Nanobody edits against a Nocardiopsaceae amidase

A tryptophan in a loop, just after a glycine, was the most distinctive residue of the site on this target, an N-acetylmuramoyl-L-alanine amidase from Nocardiopsaceae. The binder was a nanobody of 125 residues. All structures were computer models, and the effects on binding were predicted by evaluating those modelled interfaces, with nothing measured.

Target sequence: MVNIVSRADWGARKPRNRTTTTWSSRTEFVVHYSEGPTTQTPRQIQDFHMDGNGWSDIGYNFLVAADGTVYEGRGWLVIGAHASNHNTAGIGVCFIGRDGDATAAVRDSIREMYEEALRLGENELDKLGHRDVNSTDCPGDDLYAWVREGMPASGSGGAA

Starting nanobody: QVQLVESGGGVVQPGRSLRLSCAASGSISSLNVMGWYRQAPGKQRELVASIILEDDELNYADSVKGRFTISRDNSKNTMYLQMNSLKPEDTAVYYCYANDGGPEGPAFGSSGIYWGQGTQVTVSS

Folding the sequences together gives this model.
């Protein structure tokens, strides 16, 4: 079971709107970075998306801080605003940081969220970076390489 | 690049209506949000209304709910703000806004944001 810091615990604003989907629609797991400092908070990202972009809420379904802490964004079944044309199908998980900032703790937490999505859901989930589905550098070269390797567990590097 | 051109501002009496238009041109197929912001004298620019273009989800500031309606005509690449029951506190410069950026932001929202030139709305007797 993954420990997730709730919206109430990190001081989330109420969303302006919510649109839900079903587990049968979820077929993608999309990894992002925030492209901001690792000290950026979920509330700062929410304010940027809602006030700066005019969105209904923080765009990501979940977020992961540099220490591996997982934060509830929109949650499992609310349609996100994280990957154009992939927000219904895709669960968006954002590392709070820039290219090169992700730690083993971050990668382990993202993988645990992927595994939790498989346990809760109905479908296999394609393991994707944001750049796989949209024109963007997200989630940065370092984290993206790990996603392309299939999101291996820490210390799972075997003999070649 | 995206260009946004507003029209429809003016001076009206309280209780009257105005309709703002925003014509979008350029690389508009990549836009994911369009909307209206306003800035009153001595205040910060604030969101009035927005449309999430993927699913047409509408958002409104609390101060305008029930009075303002945002809409768009895709065939003309034009967005509208119907402003009914106007009040003196609605007096502001209204800016058309669009965003083609992702949720990530180099320096928090500096990339992929487009603004119109603004149109003045003045509500006074």
């Amino acid at each position: 079971m993954v420990n997730i810091v709730s919206r109430a615990d990190w001081g989330a604003r109420k969303p302006r709107n919510r649109t839900t989907t079903t587990w049968s629609s979820r077929t993608e797991f999309v990894v992002h970075y925030s492209e901001g400092p690792t000290t950026q908070t979920p509330r700062q990202i929410q304010d940027f998306h809602m006030d700066g972009n005019g969105w209904s809420d923080i765009g990501y379904n979940f977020l992961v801080a540099a220490d591996g802490t997982v934060y509830e964004g929109r949650g499992w079944l609310v349609i996100g605003a994280h990957a154009s044309n992939h927000n219904t199908a895709g669960i968006g998980v954002c590392f709070i940081g820039r290219d090169g900032d992700a730690t083993a703790a971050v990668r382990d937490s993202i993988r645990e969220m992927y595994e939790e999505a498989l346990r809760l859901g109905e479908n296999e989930l394609d393991k994707l970076g944001h750049r796989d589905v949209n024109s963007t550098d997200c989630p940065g070269d370092d984290l993206y390489a790990w996603v392309r390797e299939g999101m291996p567990a820490s210390g799972s590097g075997g003999a070649a | 690049q995206v260009q946004l051109v507003e029209s429809g501002g003016g001076v009206v009496q309280p209780g009257r209506s105005l309709r703002l238009s925003c014509a979008a041109s350029g690389s508009i197929s990549s836009l994911n949000v369009m909307g209206w912001y306003r800035q009153a004298p001595g205040k910060q620019r604030e969101l009035v209304a927005s449309i999430i273009l993927e699913d047409d989800e509408l958002n409104y500031a609390d101060s305008v709910k029930g009075r303002f309606t945002i809409s768009r005509d895709n065939s003309k690449n034009t967005m509208y703000l119907q402003m009914n029951s106007l009040k003196p506190e609605d007096t502001a410069v209204y800016y058309c806004y669009a965003n083609d950026g992702g949720p990530e932001g180099p320096a928090f929202g500096s990339s992929g944001i487009y603004w119109g030139q603004g149109t003045q709305v003045t509500v006074s007797s």

Residues are numbered sequentially along each chain, not by an antibody scheme. In the starting model, nanobody V33, I52 and P103 lay against the tryptophan, target W55. CDR2 ran beside target R16, N17 and S56, while CDR3 reached toward target Y33, H82 and H130. Each candidate was made from and compared with the template, meaning the best design up to that point. Edits always refer to the nanobody.

N32I, in CDR1, was predicted to be strongly deleterious. The asparagine had only grazed target W55, yet with isoleucine there the complex could not be modelled with confidence. So small a contact did not explain the loss, though a branched hydrophobic residue may have disturbed the shape of CDR1. The template kept N32.

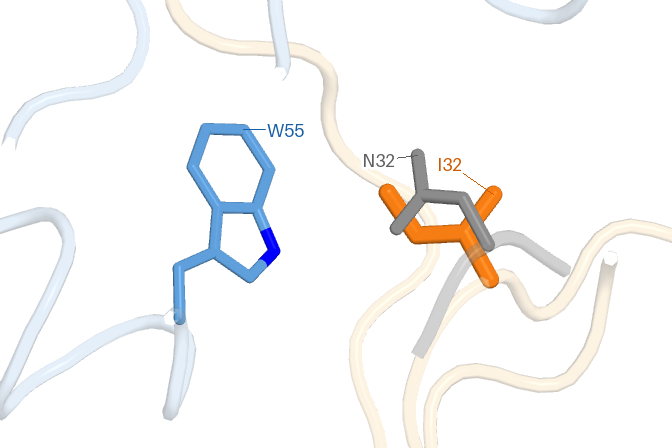
N32I beside target W55, with the old side chain in gray, the new one in orange and the target in blue. Each close-up shows one of several predicted models, with close polar atoms joined by dashes; the text follows the consensus of the predictions, so the two can differ.

Y97M, at the base of CDR3, was predicted to be strongly beneficial. The tyrosine had rested on target N53 and hydrogen-bonded to the backbone of G52 and N53, whereas methionine made only glancing contact with N53. Giving up hydrogen bonds would not itself explain a gain. Possibly the rigid ring had crowded this part of the target, and a flexible side chain let the surfaces settle together. This candidate became the template.

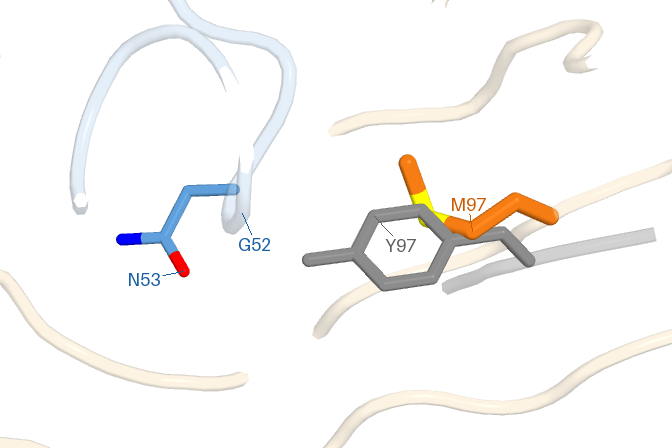
Y97M with target G52 and N53.

The CDR1 edit V33I was predicted to be strongly deleterious. Isoleucine preserved the valine's contact with target W55 and also reached G54, but in CDR2, nanobody E57 lost a hydrogen bond to target T19. The extra carbon may have shifted the nanobody enough to cost more than the new contact was worth. V33 stayed.

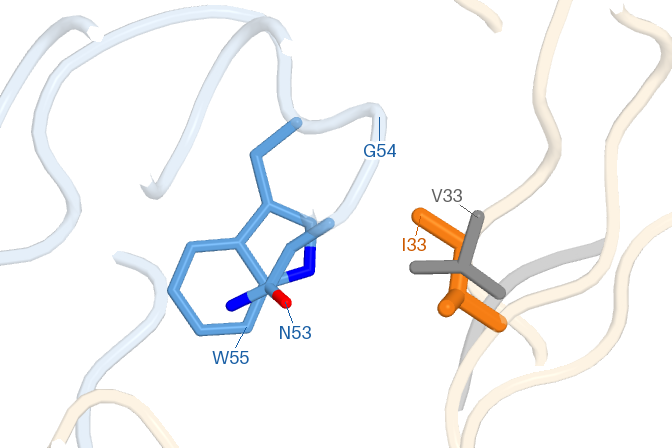
V33I with target N53, G54 and W55.

For N99L, in CDR3, the prediction was also strongly deleterious. The asparagine had formed a hydrogen bond with target N53, and the leucine variant yielded no reliable binding geometry. Leucine is close in size but has no amide group, which suggested that this position needed a polar side chain. The edit was dropped.

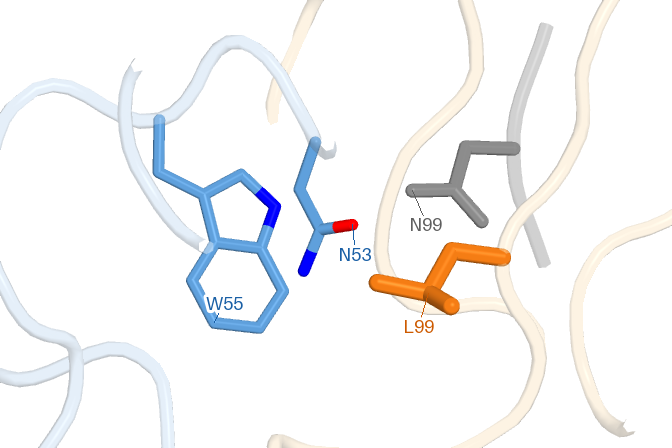
N99L with target N53 and W55.

L58S, in CDR2, was predicted to be deleterious. L58 had hydrogen-bonded to target N17 through its backbone, while serine scarcely met N17, and nanobody E54 also lost its hydrogen bond to target N87. Since serine has the same backbone groups, the leucine side chain probably helped indirectly by holding CDR2 in position. The template was unchanged.

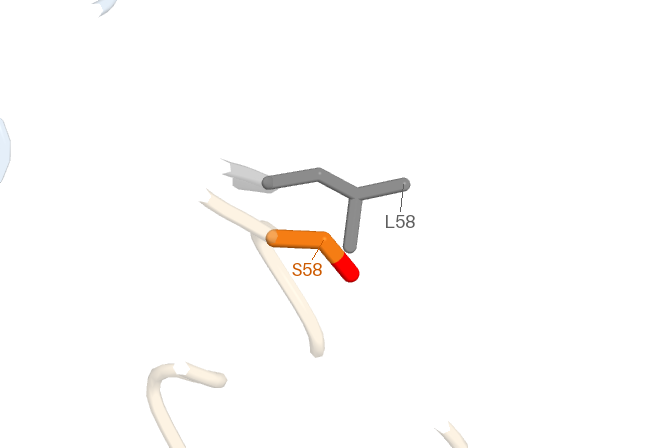
L58S, with no target residue near enough to be drawn.

A strongly deleterious effect was predicted for P103M, in CDR3. Proline had nestled among target W55, Y60, H82 and H130, with backbone hydrogen bonds to H49 and Y60. Methionine retained the W55, Y60 and H82 contacts and added G59 and A81, but lost H130 and the bond to H49. A compact ring that restricts the backbone seemed to suit this aromatic pocket better than a flexible chain. P103 was retained.

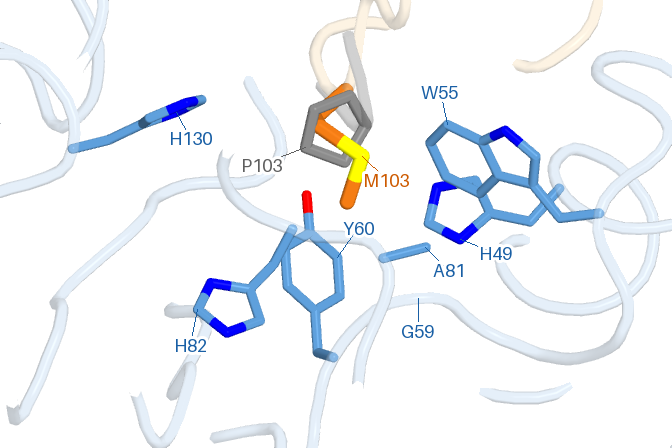
P103M with target H49, W55, G59, Y60, A81, H82 and H130.

The paired CDR3 edits G105L/A107I were predicted to be beneficial. L105 maintained the glycine's backbone-to-backbone hydrogen bond with target S34 and laid its side chain on G36. I107 leaned against target E35, where alanine had made no lasting contact. The larger nonpolar side chains plausibly covered more of this target loop, although their separate contributions were unknown. Both entered the template, joining Y97M.

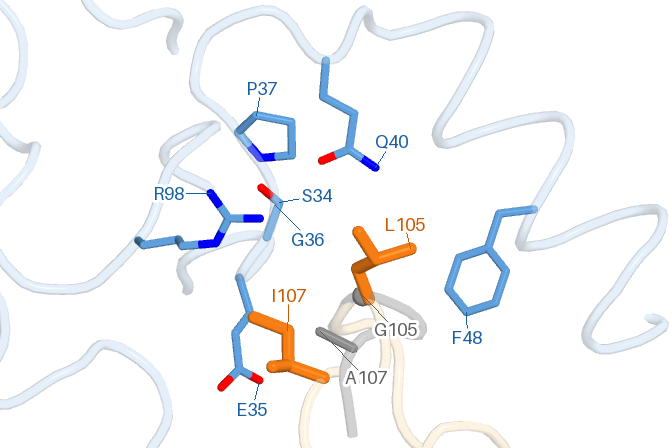
G105L/A107I with target S34, E35, G36, P37, Q40, F48 and R98.

V33L/N59L, spanning CDR1 and CDR2, was predicted to be strongly deleterious. V33 had been in contact with target G54 and W55, and N59 had lain against R16 and S56, hydrogen-bonding to the latter. The double variant could not be placed confidently on the target. Crowding at position 33 would agree with V33I, but removing the amide at 59 could also have been responsible. Neither edit was kept.

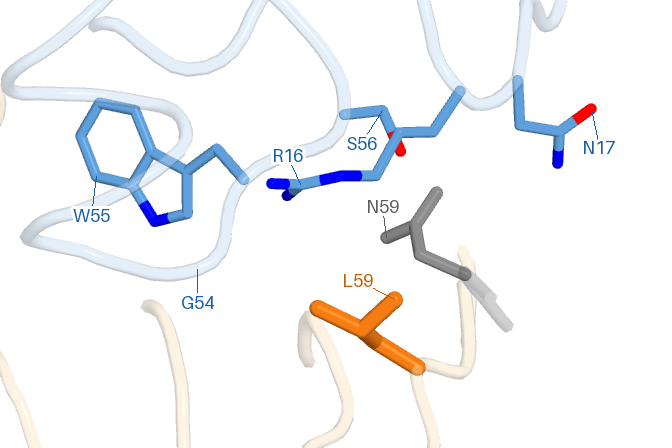
N59L with target R16, N17, G54, W55 and S56.

P103V was predicted to be strongly deleterious as well. Valine kept the backbone hydrogen bonds to target H49 and Y60 and still touched W55 and H82, but it no longer met H130. Elsewhere, nanobody V33 parted from target G54, E57 from T19 and L105 from G36. A residue of about proline's size was thus no substitute, pointing to the ring's shape or backbone constraint as the useful feature. The template kept proline.

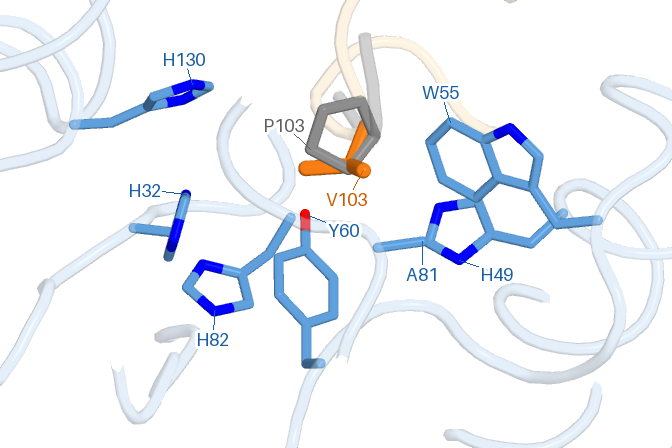
P103V with target H32, H49, W55, Y60, A81, H82 and H130.

G101R, in CDR3, was predicted to be beneficial. Glycine had only brushed target W55, whereas arginine lay against N53. In exchange, nanobody V33 lost its contacts with target G54 and W55, and N99 lost its hydrogen bond to the N53 side chain. The contacts alone did not account for the net gain, but a long side chain with a polar tip may have suited the surface around N53. The edit was carried into the template.

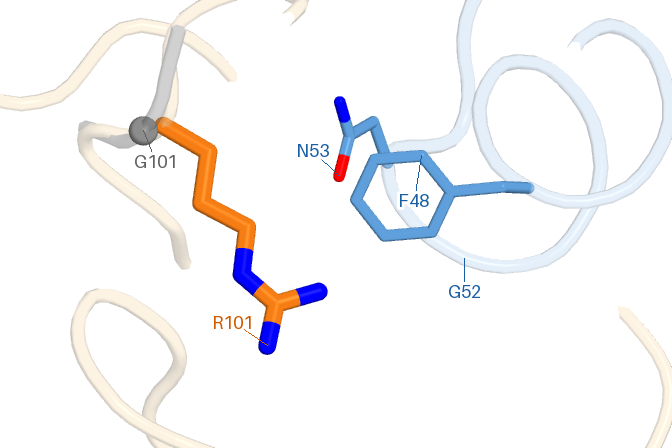
G101R with target F48, G52 and N53.

The prediction for S50V/I52Q, both in CDR2, was deleterious. Valine replaced the serine's hydrogen bond to the backbone of target G54 with simple contact. Glutamine only skimmed W55 and S56, where isoleucine had sat against the tryptophan. Either the missing hydroxyl or the reduced hydrophobic cover could have mattered, and the pair did not reveal which. Both edits were discarded.

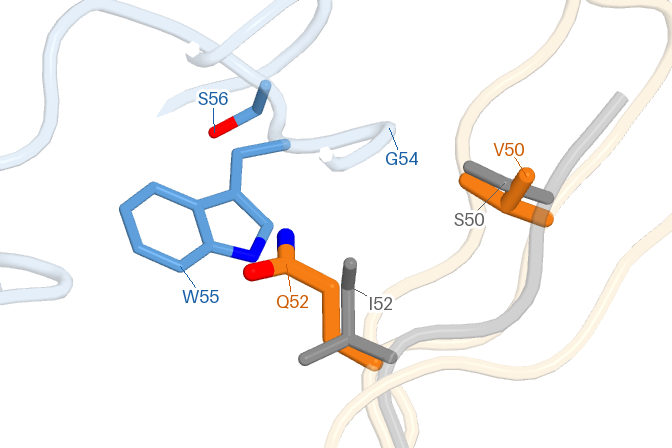
S50V/I52Q with target G54, W55 and S56.

R101F was predicted to be deleterious. Phenylalanine lay against target N53 as arginine had, while nanobody Y37 gained a hydrogen bond to the backbone of target G52 and E54 gained contact with S84. These additions did not explain the decline. Arginine's flexibility or charge may have fitted this polar spot better than a nonpolar ring, and R101 remained.

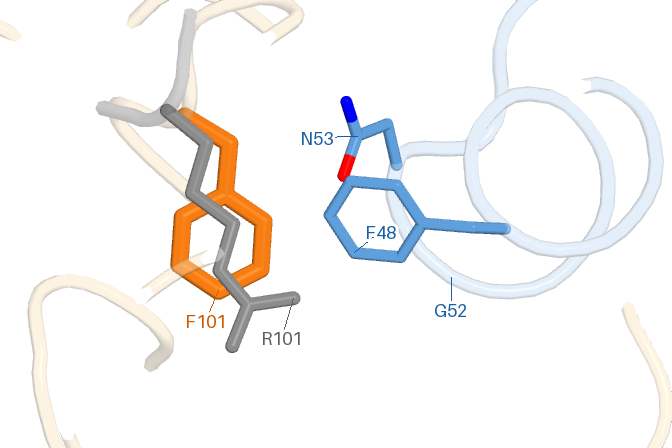
R101F with target F48, G52 and N53.

The CDR3 charge reversal E104R was predicted to be strongly deleterious. Glutamate had fitted against target Y33 and C138 and hydrogen-bonded to H130 and T136. Arginine made only faint contact with S34, E35, Y60 and T136. The site appeared to favor a carboxylate that could accept hydrogen bonds, a role the longer, positive side chain could not fill. E104 stayed in the template.

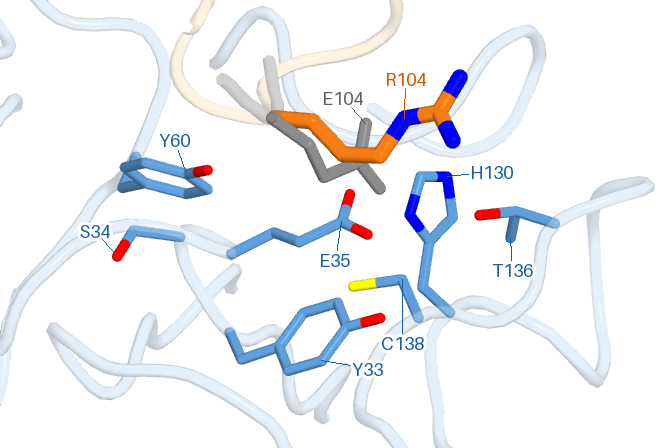
E104R with target Y33, S34, E35, Y60, H130, T136 and C138.

P103K/I107V, within CDR3, was predicted to be strongly deleterious. In the template, proline occupied its aromatic pocket and I107 by now only grazed target E35. No dependable model of the variant complex emerged. The earlier edits at 103 made lysine the likelier cause, though an effect of valine could not be excluded. The pair was set aside.

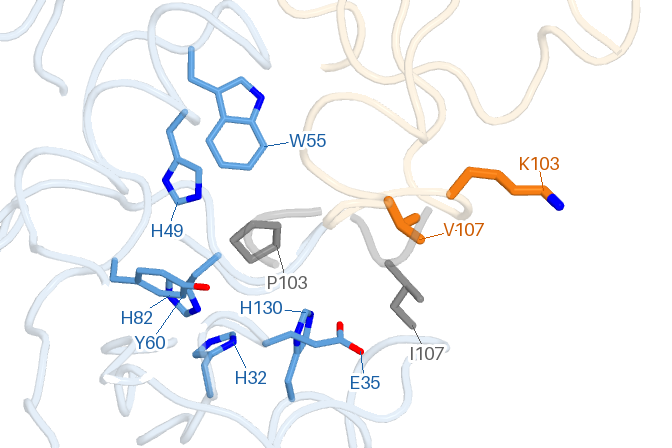
P103K/I107V laid onto the template's pose, with target H32, E35, H49, W55, Y60, H82 and H130.

P103Y was predicted to be deleterious. Tyrosine kept contact with target W55 and H82, extended along A81, A83 and S84, and hydrogen-bonded to N87, but gave up H49, Y60 and H130. Nanobody N32, V33 and I107 gained contacts with target W55, G54 and S34, respectively. However, R101 and G102 lost their hold on target N53, and E104 lost its hydrogen bond to H130. The new contacts may have softened the penalty relative to the other replacements, but apparently did not offset the disturbance to CDR3. The edit was not kept.

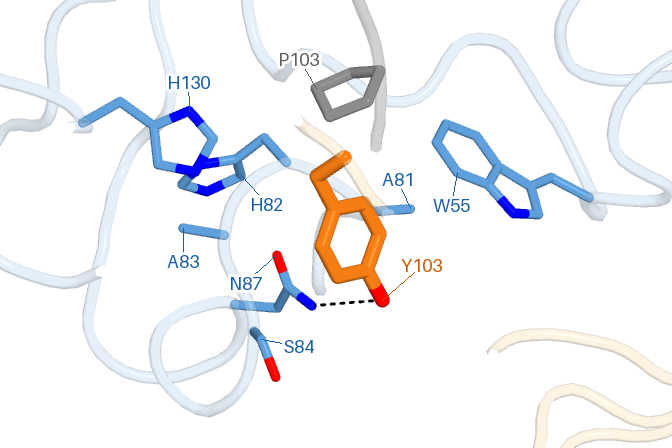
P103Y with target W55, A81, H82, A83, S84, N87 and H130.

The best design overall carried Y97M/G101R/G105L/A107I. Together these edits were predicted to be strongly beneficial relative to the starting nanobody, and the interface was modelled with confidence.

Final nanobody: QVQLVESGGGVVQPGRSLRLSCAASGSISSLNVMGWYRQAPGKQRELVASIILEDDELNYADSVKGRFTISRDNSKNTMYLQMNSLKPEDTAVYYCMANDRGPELPIFGSSGIYWGQGTQVTVSS

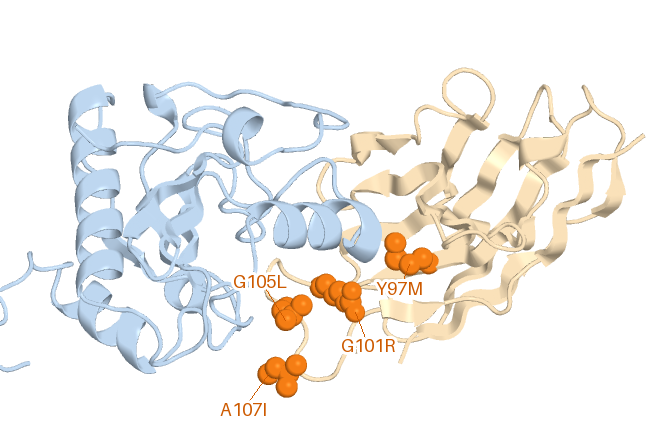
The whole final complex, with the target in pale blue, the nanobody in pale orange and the side chains that differ from the start as orange spheres.

The predictions favored an interface centered on nanobody CDR3, with proline at 103 among target W55, Y60, H82 and H130, and glutamate at 104 bonding to H130 and T136. Around target N53, they favored polar asparagine at 99, arginine over glycine or phenylalanine at 101, and methionine over tyrosine at 97. Leucine at 105 and isoleucine at 107 were favored as a pair beside target S34 to G36, although only L105 held firm contact in the final model.

Outside CDR3, the predictions favored keeping N32, the small V33 and the hydrophobic L58. Hydroxyl-bearing S50 by target G54, nonpolar I52 on W55 and polar N59 by S56 also appeared worth preserving, on the weaker evidence of paired edits. They argued against replacing P103, reversing the charge at 104, enlarging V33 or making positions 32 and 99 hydrophobic.